Interviewer: The target is a HalX domain-containing protein from Natrialbaceae: MAPQSEHQERAFDLSREEQWVLHHTLLDRMESEVRSPADTDPPPLAVYRVFEKLEAGTHRFSQRERRCLRDELRQCVAAAETPDRDRPIAERLLVELETPDATDSVAEPLP

The starting design is a 93-residue minibinder: SLSEKELEEFFKEAKKEYRKKKREMKKLLIKLKAKAKFKSPSYGKKVRKLLFKFLLAMHAFKQIKKSMDVEAMEEFLKEEKELIKEMKELLKQ

Here is the predicted structure of the unmutated complex.
Amino acid sequence: MAPQSEHQERAFDLSREEQWVLHHTLLDRMESEVRSPADTDPPPLAVYRVFEKLEAGTHRFSQRERRCLRDELRQCVAAAETPDRDRPIAERLLVELETPDATDSVAEPLP
Amino acid sequence: SLSEKELEEFFKEAKKEYRKKKREMKKLLIKLKAKAKFKSPSYGKKVRKLLFKFLLAMHAFKQIKKSMDVEAMEEFLKEEKELIKEMKELLKQ
């Protein structure tokens, strides 16, 4: 990852409901590995970093962390077991995370 | 130094040993999570930290296996044995 991407954290103004849905989604992702009898891959490291940031009240996420969050939220929205109350909040979070950062035009080729 | 074949066998055995430790840790973490419901918030925070150590170890295992670092793998398996002890100790509380 380029050094500019490492320095390009973006701050978000998350509502209480958005913070709760994010926290629950990431925690469930991490706990699902414990519940699985299969030998699956662990969650990406960015999941743990974002979770720790949420616990600390820090809502600033790097480009990699935002990509990870989008991936996890897409899975959350698609999952049948996701509570009906949470799904529209996760969809709103996805829209917020997909909004381009004005400072980060994609100068390098896509991943 | 070890031959490529000897390294493959070493890491095959290491993976098998770690799989057994993972199964044990999963059982312990399930019990710890259930118990945390009836304990203090600080107890729940300790359980969460053990969950993080468990998950981060999975990443460390993949990296050590990719690097083919025998000494690091031996130390890793020893550390995982200690993590199991930490989980058992917290479960007694």

Where do they meet?

Designer: Two binder helices lie against the target's helices and a loop. Helix 1 covers target V34 and offers lysines to E31, E33 and D39. Helix 2 meets target M30, P42, L45, Y48 and F51, with salt bridges to D41 and E55. All structures and binding effects here are computed predictions, not measurements.

Interviewer: Might the binder swap F52->V be expected to weaken binding?

Designer: No, it should bind better. On helix 2, phenylalanine touches target M30, F51 and E52, while valine keeps only F51. However, binder R48 now reaches target L27, and binder L51 reaches target M30, so the smaller residue may let its neighbours settle closer. This candidate becomes the template, the design that swaps build on.

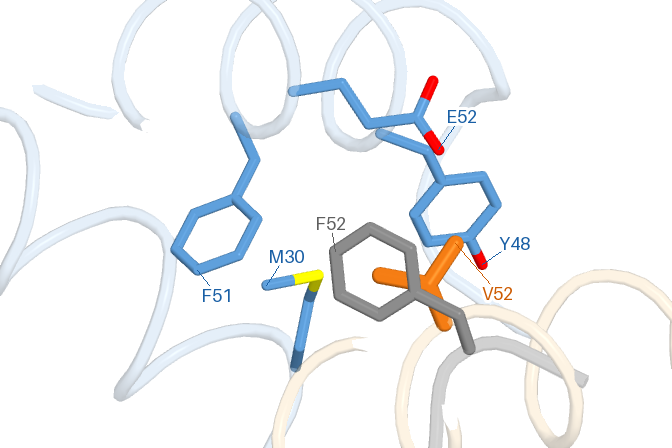
F52->V beside target M30, F51 and E52, with the old side chain gray, the new orange and target residues blue. Only one of the repeated predictions is pictured each time, with dashes for its possible hydrogen bonds; the text counts only contacts that most of the models share.

Interviewer: How should M58->E rank against the template?

Designer: About level in predicted binding, so methionine stays. Glutamate on helix 2 keeps target P42, loses E33 and sits near the like-charged D39, at no evident net cost.

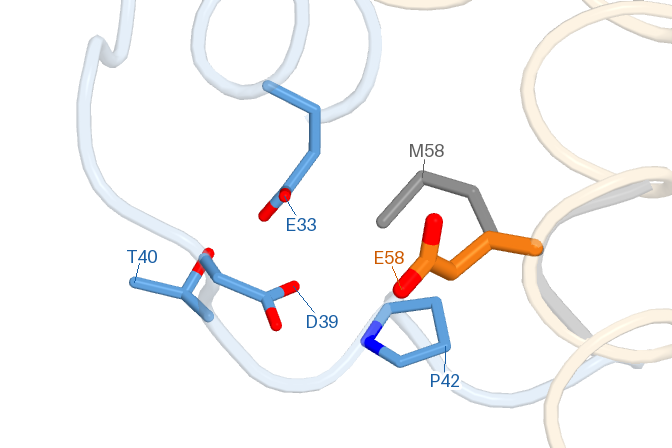
M58->E near target E33, D39 and P42.

Interviewer: How would you characterise the impact of R19->A on the bound state?

Designer: Its modelled stability hardly changes. Neither residue at this helix 1 position contacts the target steadily, and the template keeps arginine.

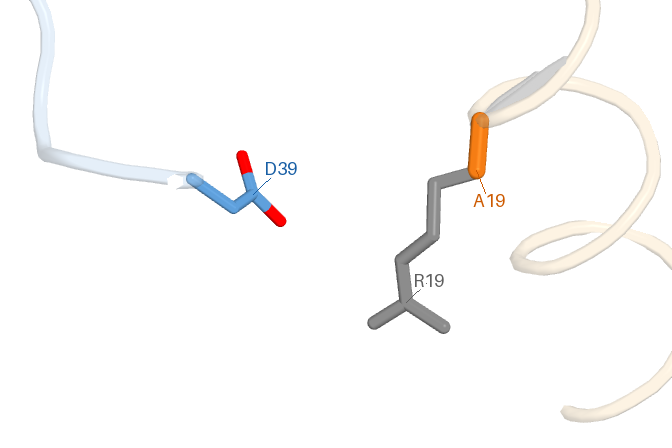
R19->A with target D39.

Interviewer: After K26->Q and H59->F, does binding go down?

Designer: Yes, it is predicted to fall sharply, and the pair is dropped. On helix 1, glutamine hydrogen-bonds to the target backbone at V34 and S36 instead of E33 and S36. On helix 2, phenylalanine keeps target P42 and L45 but loses Y48 and histidine's bond to the P43 backbone. Binder K22 also loses its salt bridge to target D39. Neither swap can be blamed alone.

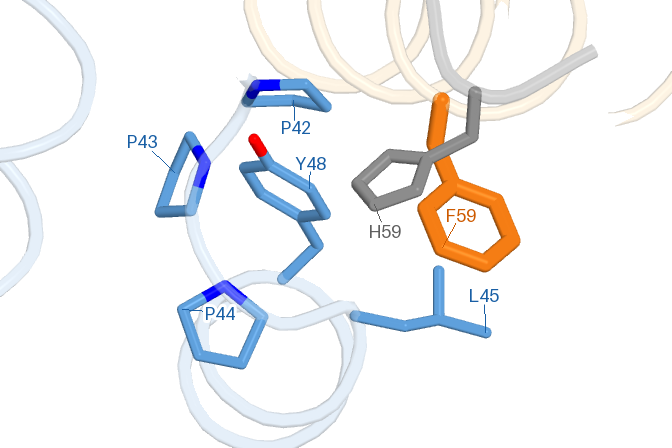
H59->F beside target P42, P43, L45 and Y48.

Interviewer: Is K33->L with H59->N a gain in affinity?

Designer: No, predicted affinity falls, so the template stands. Leucine on helix 1 still touches target E31 but cannot form lysine's salt bridge. Asparagine keeps target P42 and L45 while losing Y48 and the P43 backbone bond. Either swap could be responsible.

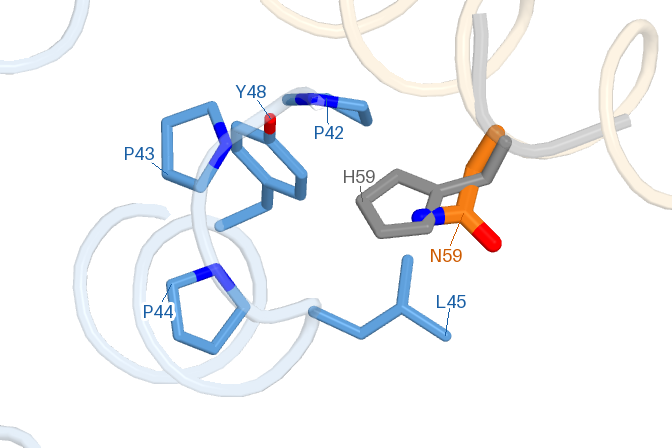
H59->N beside target P42, P43, L45 and Y48.

Interviewer: Does L56->Y make it bind better?

Designer: Yes, computed binding goes up. Leucine on helix 2 touches only target Y48. Tyrosine spans target L45, Y48 and E52 and hydrogen-bonds to E52, so a ring with a polar tip seems to suit this partly oily, partly acidic patch. Binder K26 also gains a backbone bond to target A38. This is the new template.

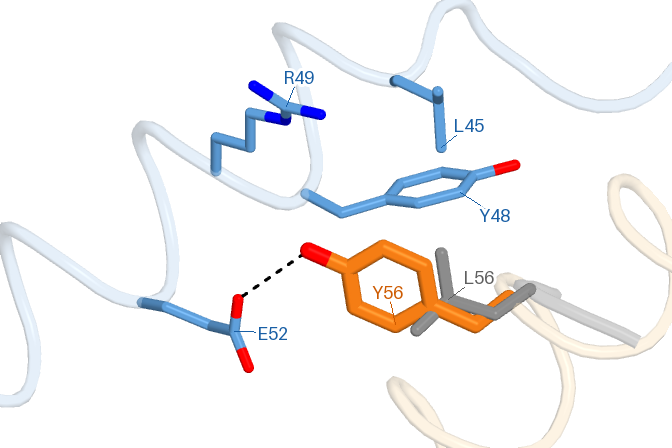
L56->Y among target L45, Y48 and E52.

Interviewer: Might L55->M with Y56->K bind more poorly?

Designer: No, predicted binding is similar. Methionine on helix 2 keeps leucine's contacts with target M30, E33 and Y48, and adds P43. Lysine trades tyrosine's packing and hydrogen bond for a salt bridge to target E52. Gains may offset losses, and neither swap is kept.

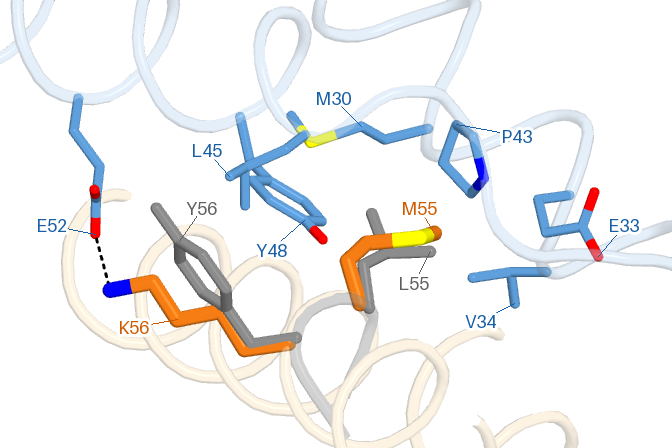
L55->M and Y56->K with target M30, P43, Y48 and E52.

Interviewer: Where should K15->R rank?

Designer: Level with the template in the predictions, so lysine stays. It has no steady contact from helix 1, whereas arginine forms a salt bridge with target D39. Exposed charge pairs often add little because water competes for them, which may apply here.

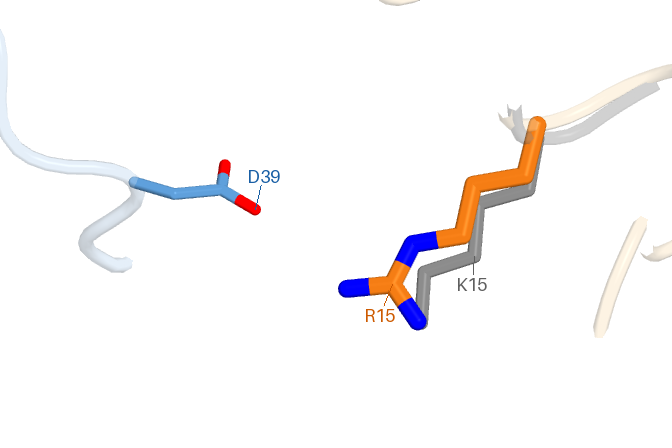
K15->R with target D39.

Interviewer: What does A34->E do to the bound state?

Designer: Its stability is expected to stay about the same. Neither alanine nor glutamate engages the target consistently from this spot on helix 1, and the swap is left out.

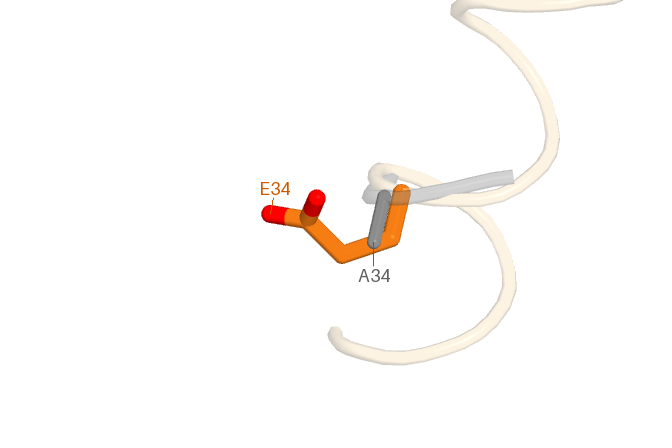
A34->E on the binder, with no target residue close enough to draw.

Interviewer: After M58->Q, does binding drop?

Designer: No, it stays level in the predictions. Glutamine rests against target P42 just as methionine does, suggesting that this contact tolerates a polar side chain. The template is unchanged.

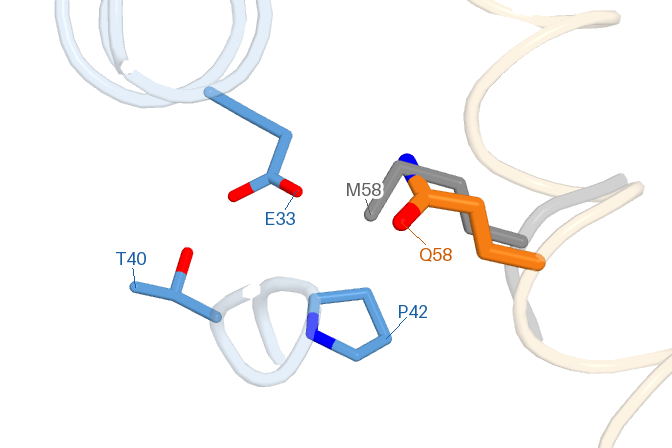
M58->Q near target E33, T40 and P42.

Interviewer: Is F54->Y an affinity-raising swap?

Designer: No, modelled affinity is essentially unchanged. Either ring on helix 2 lies against target V34. Binder K22 gains a salt bridge to target E33 without evident benefit, so phenylalanine stays.

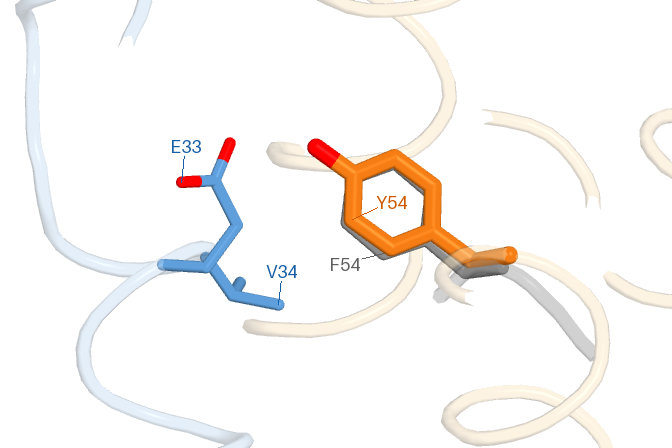
F54->Y beside target E33 and V34.

Interviewer: Do K26->M and I30->D together improve binding?

Designer: No, it should stay about the same, and neither is carried forward. Methionine keeps target V34 and adds R35, but loses the backbone bonds to S36 and A38. Aspartate, also on helix 1, exchanges packing against target V34 for a salt bridge to R35. Binder K45 gains contact with target E55, and binder L55 with target V34, while binder K22, L29 and M58 lose target D39, V34 and P42 respectively. The rearrangement appears to balance out.

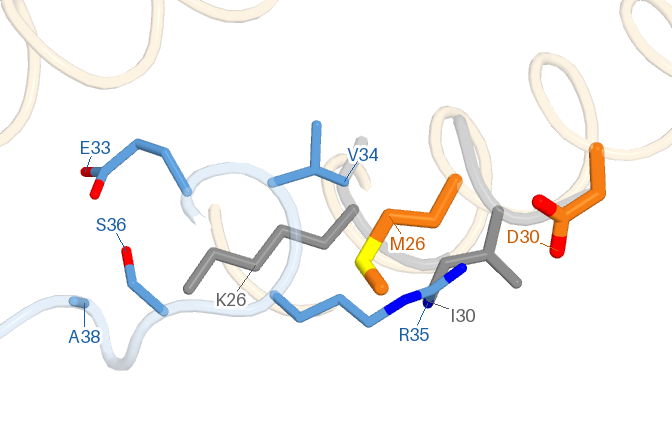
K26->M and I30->D with target V34, R35, S36 and A38.

Interviewer: Might H59->F with K62->S be expected to bind more poorly?

Designer: No, it should bind better, and it becomes the template. Histidine here touches only target L45. Phenylalanine adds target Y48, and binder L55 gains target P43. Serine on helix 2 gives up lysine's salt bridge to target D41. Unlike in the earlier candidate with H59->F, histidine has no backbone bond to lose, but the partner swap differs too, so the credit belongs to the pair.

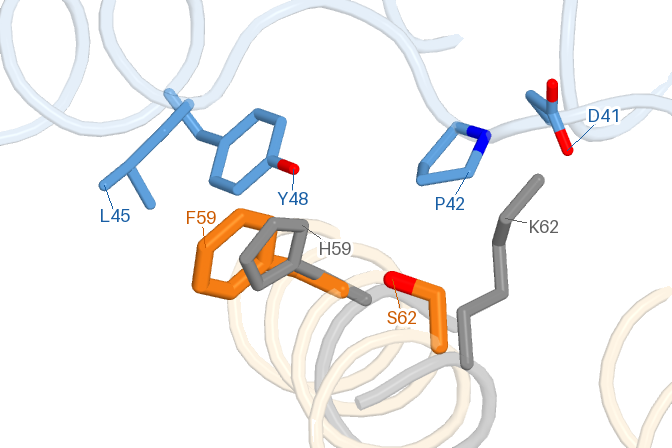
H59->F and K62->S with target D41, L45 and Y48.

Interviewer: How should R48->Y rank against this template?

Designer: Far below it in predicted binding, so arginine stays. From helix 2 it lies along target L27, F51 and E55 and forms a salt bridge with E55. Tyrosine lacks that charge and flexibility, a plausible cause, but the candidate has no reliable modelled placement to confirm it.

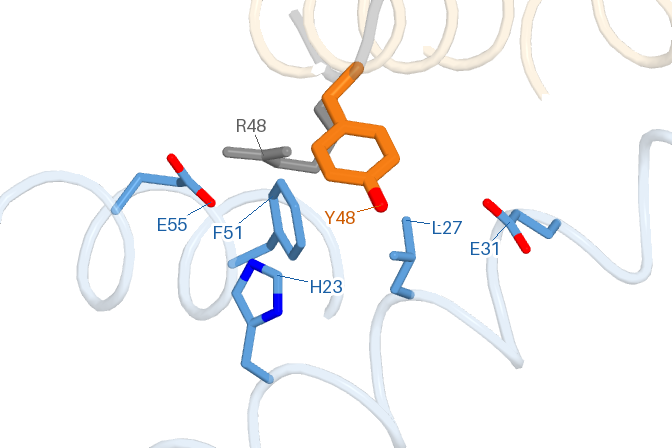
R48->Y with target L27, F51 and E55.

Interviewer: How does K26->L affect the bound state?

Designer: It is predicted to be strongly destabilised, and the swap is discarded. Lysine touches target V34 and bonds to the backbone of E33 and S36. Leucine's side chain cannot make those bonds, and where this candidate sits is uncertain. Yet methionine was tolerated alongside I30->D, so leucine's branched shape or the lack of a compensating swap may also matter.

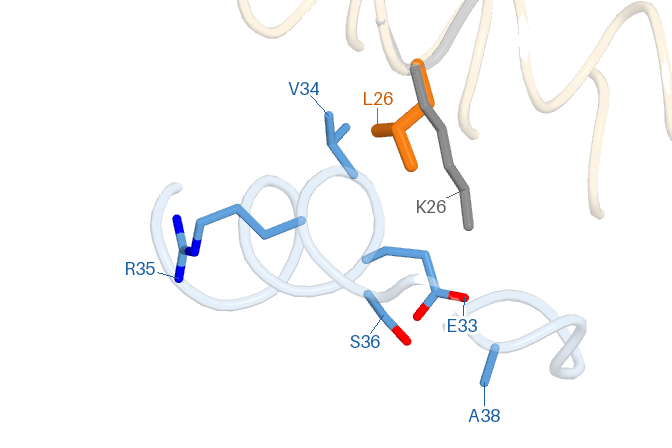
K26->L laid onto the template's pose, near target E33, V34 and S36.

Interviewer: With L51->F, does binding go down?

Designer: Yes, a steep fall is predicted, so leucine stays. It meets target M30 from helix 2, where a rigid ring may be too bulky. That is only an inference, as the candidate's modelled complex is unreliable.

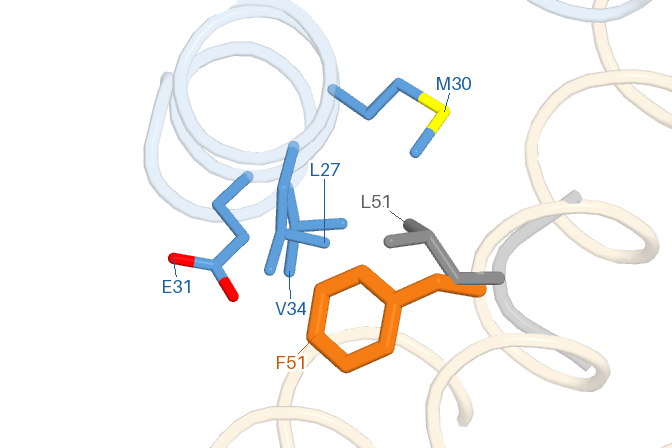
L51->F with target L27, M30 and V34.

Interviewer: Does I30->W with R48->Y gain affinity?

Designer: No, computed affinity is far lower, and both are dropped. They replace the isoleucine against target V34 and the arginine paired with target E55, and no trustworthy arrangement emerges. R48->Y is already damaging alone, so tryptophan's share is unknown.

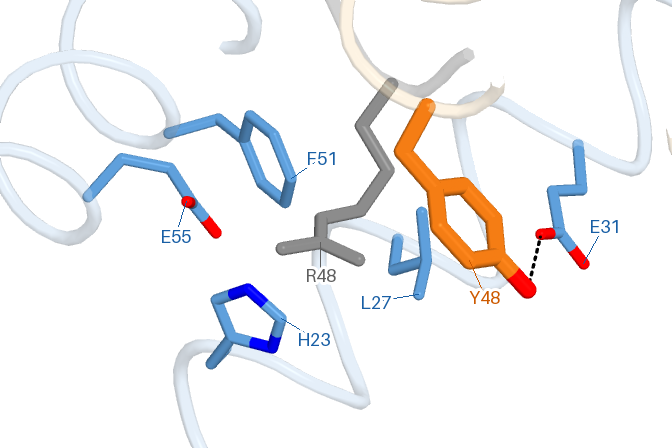
R48->Y from the paired swap, with target L27, F51 and E55.

Interviewer: Does F59->M make it bind better?

Designer: No, it is expected to bind worse, so phenylalanine stays. Methionine still touches target L45 and Y48, but binder L55 loses target P43. In this template, the ring may support the neighbouring packing better than a flexible chain does.

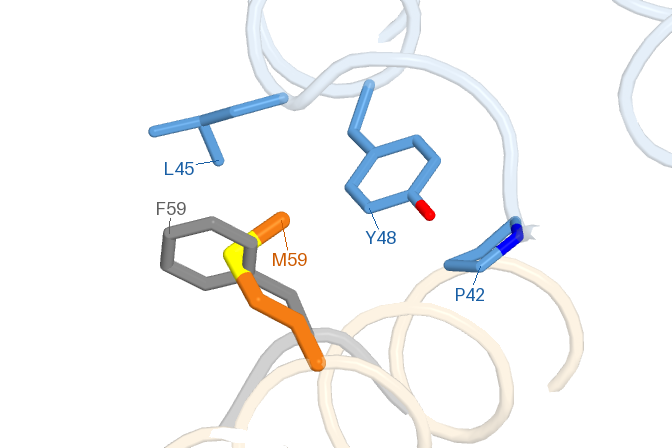
F59->M beside target P42, L45 and Y48.

Interviewer: Might Y56->L bind more poorly?

Designer: Yes, much poorer binding is expected, and tyrosine stays. Leucine retains only target Y48, losing L45 and both the packing and hydrogen bond with E52. Binder F59 also loses target Y48, suggesting that the two binder rings work together.

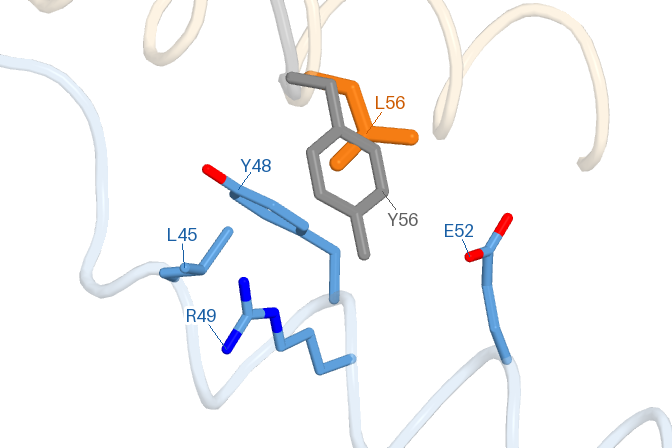
Y56->L among target L45, Y48 and E52.

Interviewer: Which design comes out best overall?

Designer: The one carrying F52->V, L56->Y, H59->F and K62->S. Its interface is confidently modelled, and it is predicted to bind far better than the start: SLSEKELEEFFKEAKKEYRKKKREMKKLLIKLKAKAKFKSPSYGKKVRKLLVKFLYAMFAFSQIKKSMDVEAMEEFLKEEKELIKEMKELLKQ

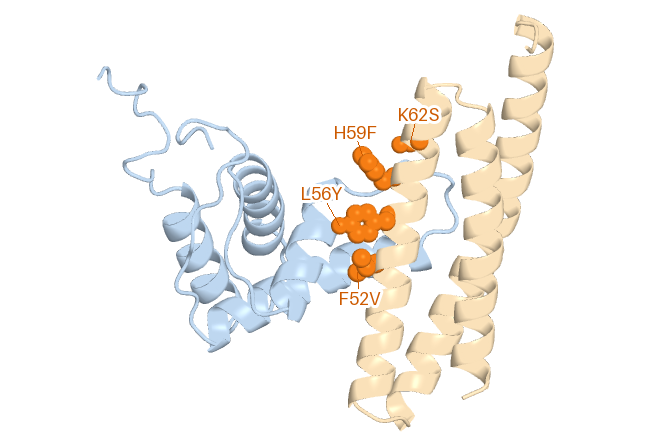
The final complex, with the target pale blue, the binder pale orange and side chains that differ from the start as orange spheres.

Interviewer: What does this target want from a binder?

Designer: On helix 2, the predictions favor arginine at 48 to pair with target E55, leucine at 51 against target M30, and a compact valine at 52 against target F51. Binder L55 provides broad hydrophobic packing. Tyrosine at 56 and phenylalanine at 59, the latter alongside serine at 62, cover target L45 and Y48, with the tyrosine also bonding to E52.

On helix 1, they favor keeping lysine at 26 for the target backbone. Binder L29 and I30 cover target V34, flanked by positive side chains facing target E31 and D39. Binder positions 15, 19, 34, 54 and 58 tolerate the swaps tried, and an extra salt bridge does not guarantee a gain. The predictions argue against tyrosine at 48, phenylalanine at 51 or 52, leucine at 26 or 56, and methionine at 59.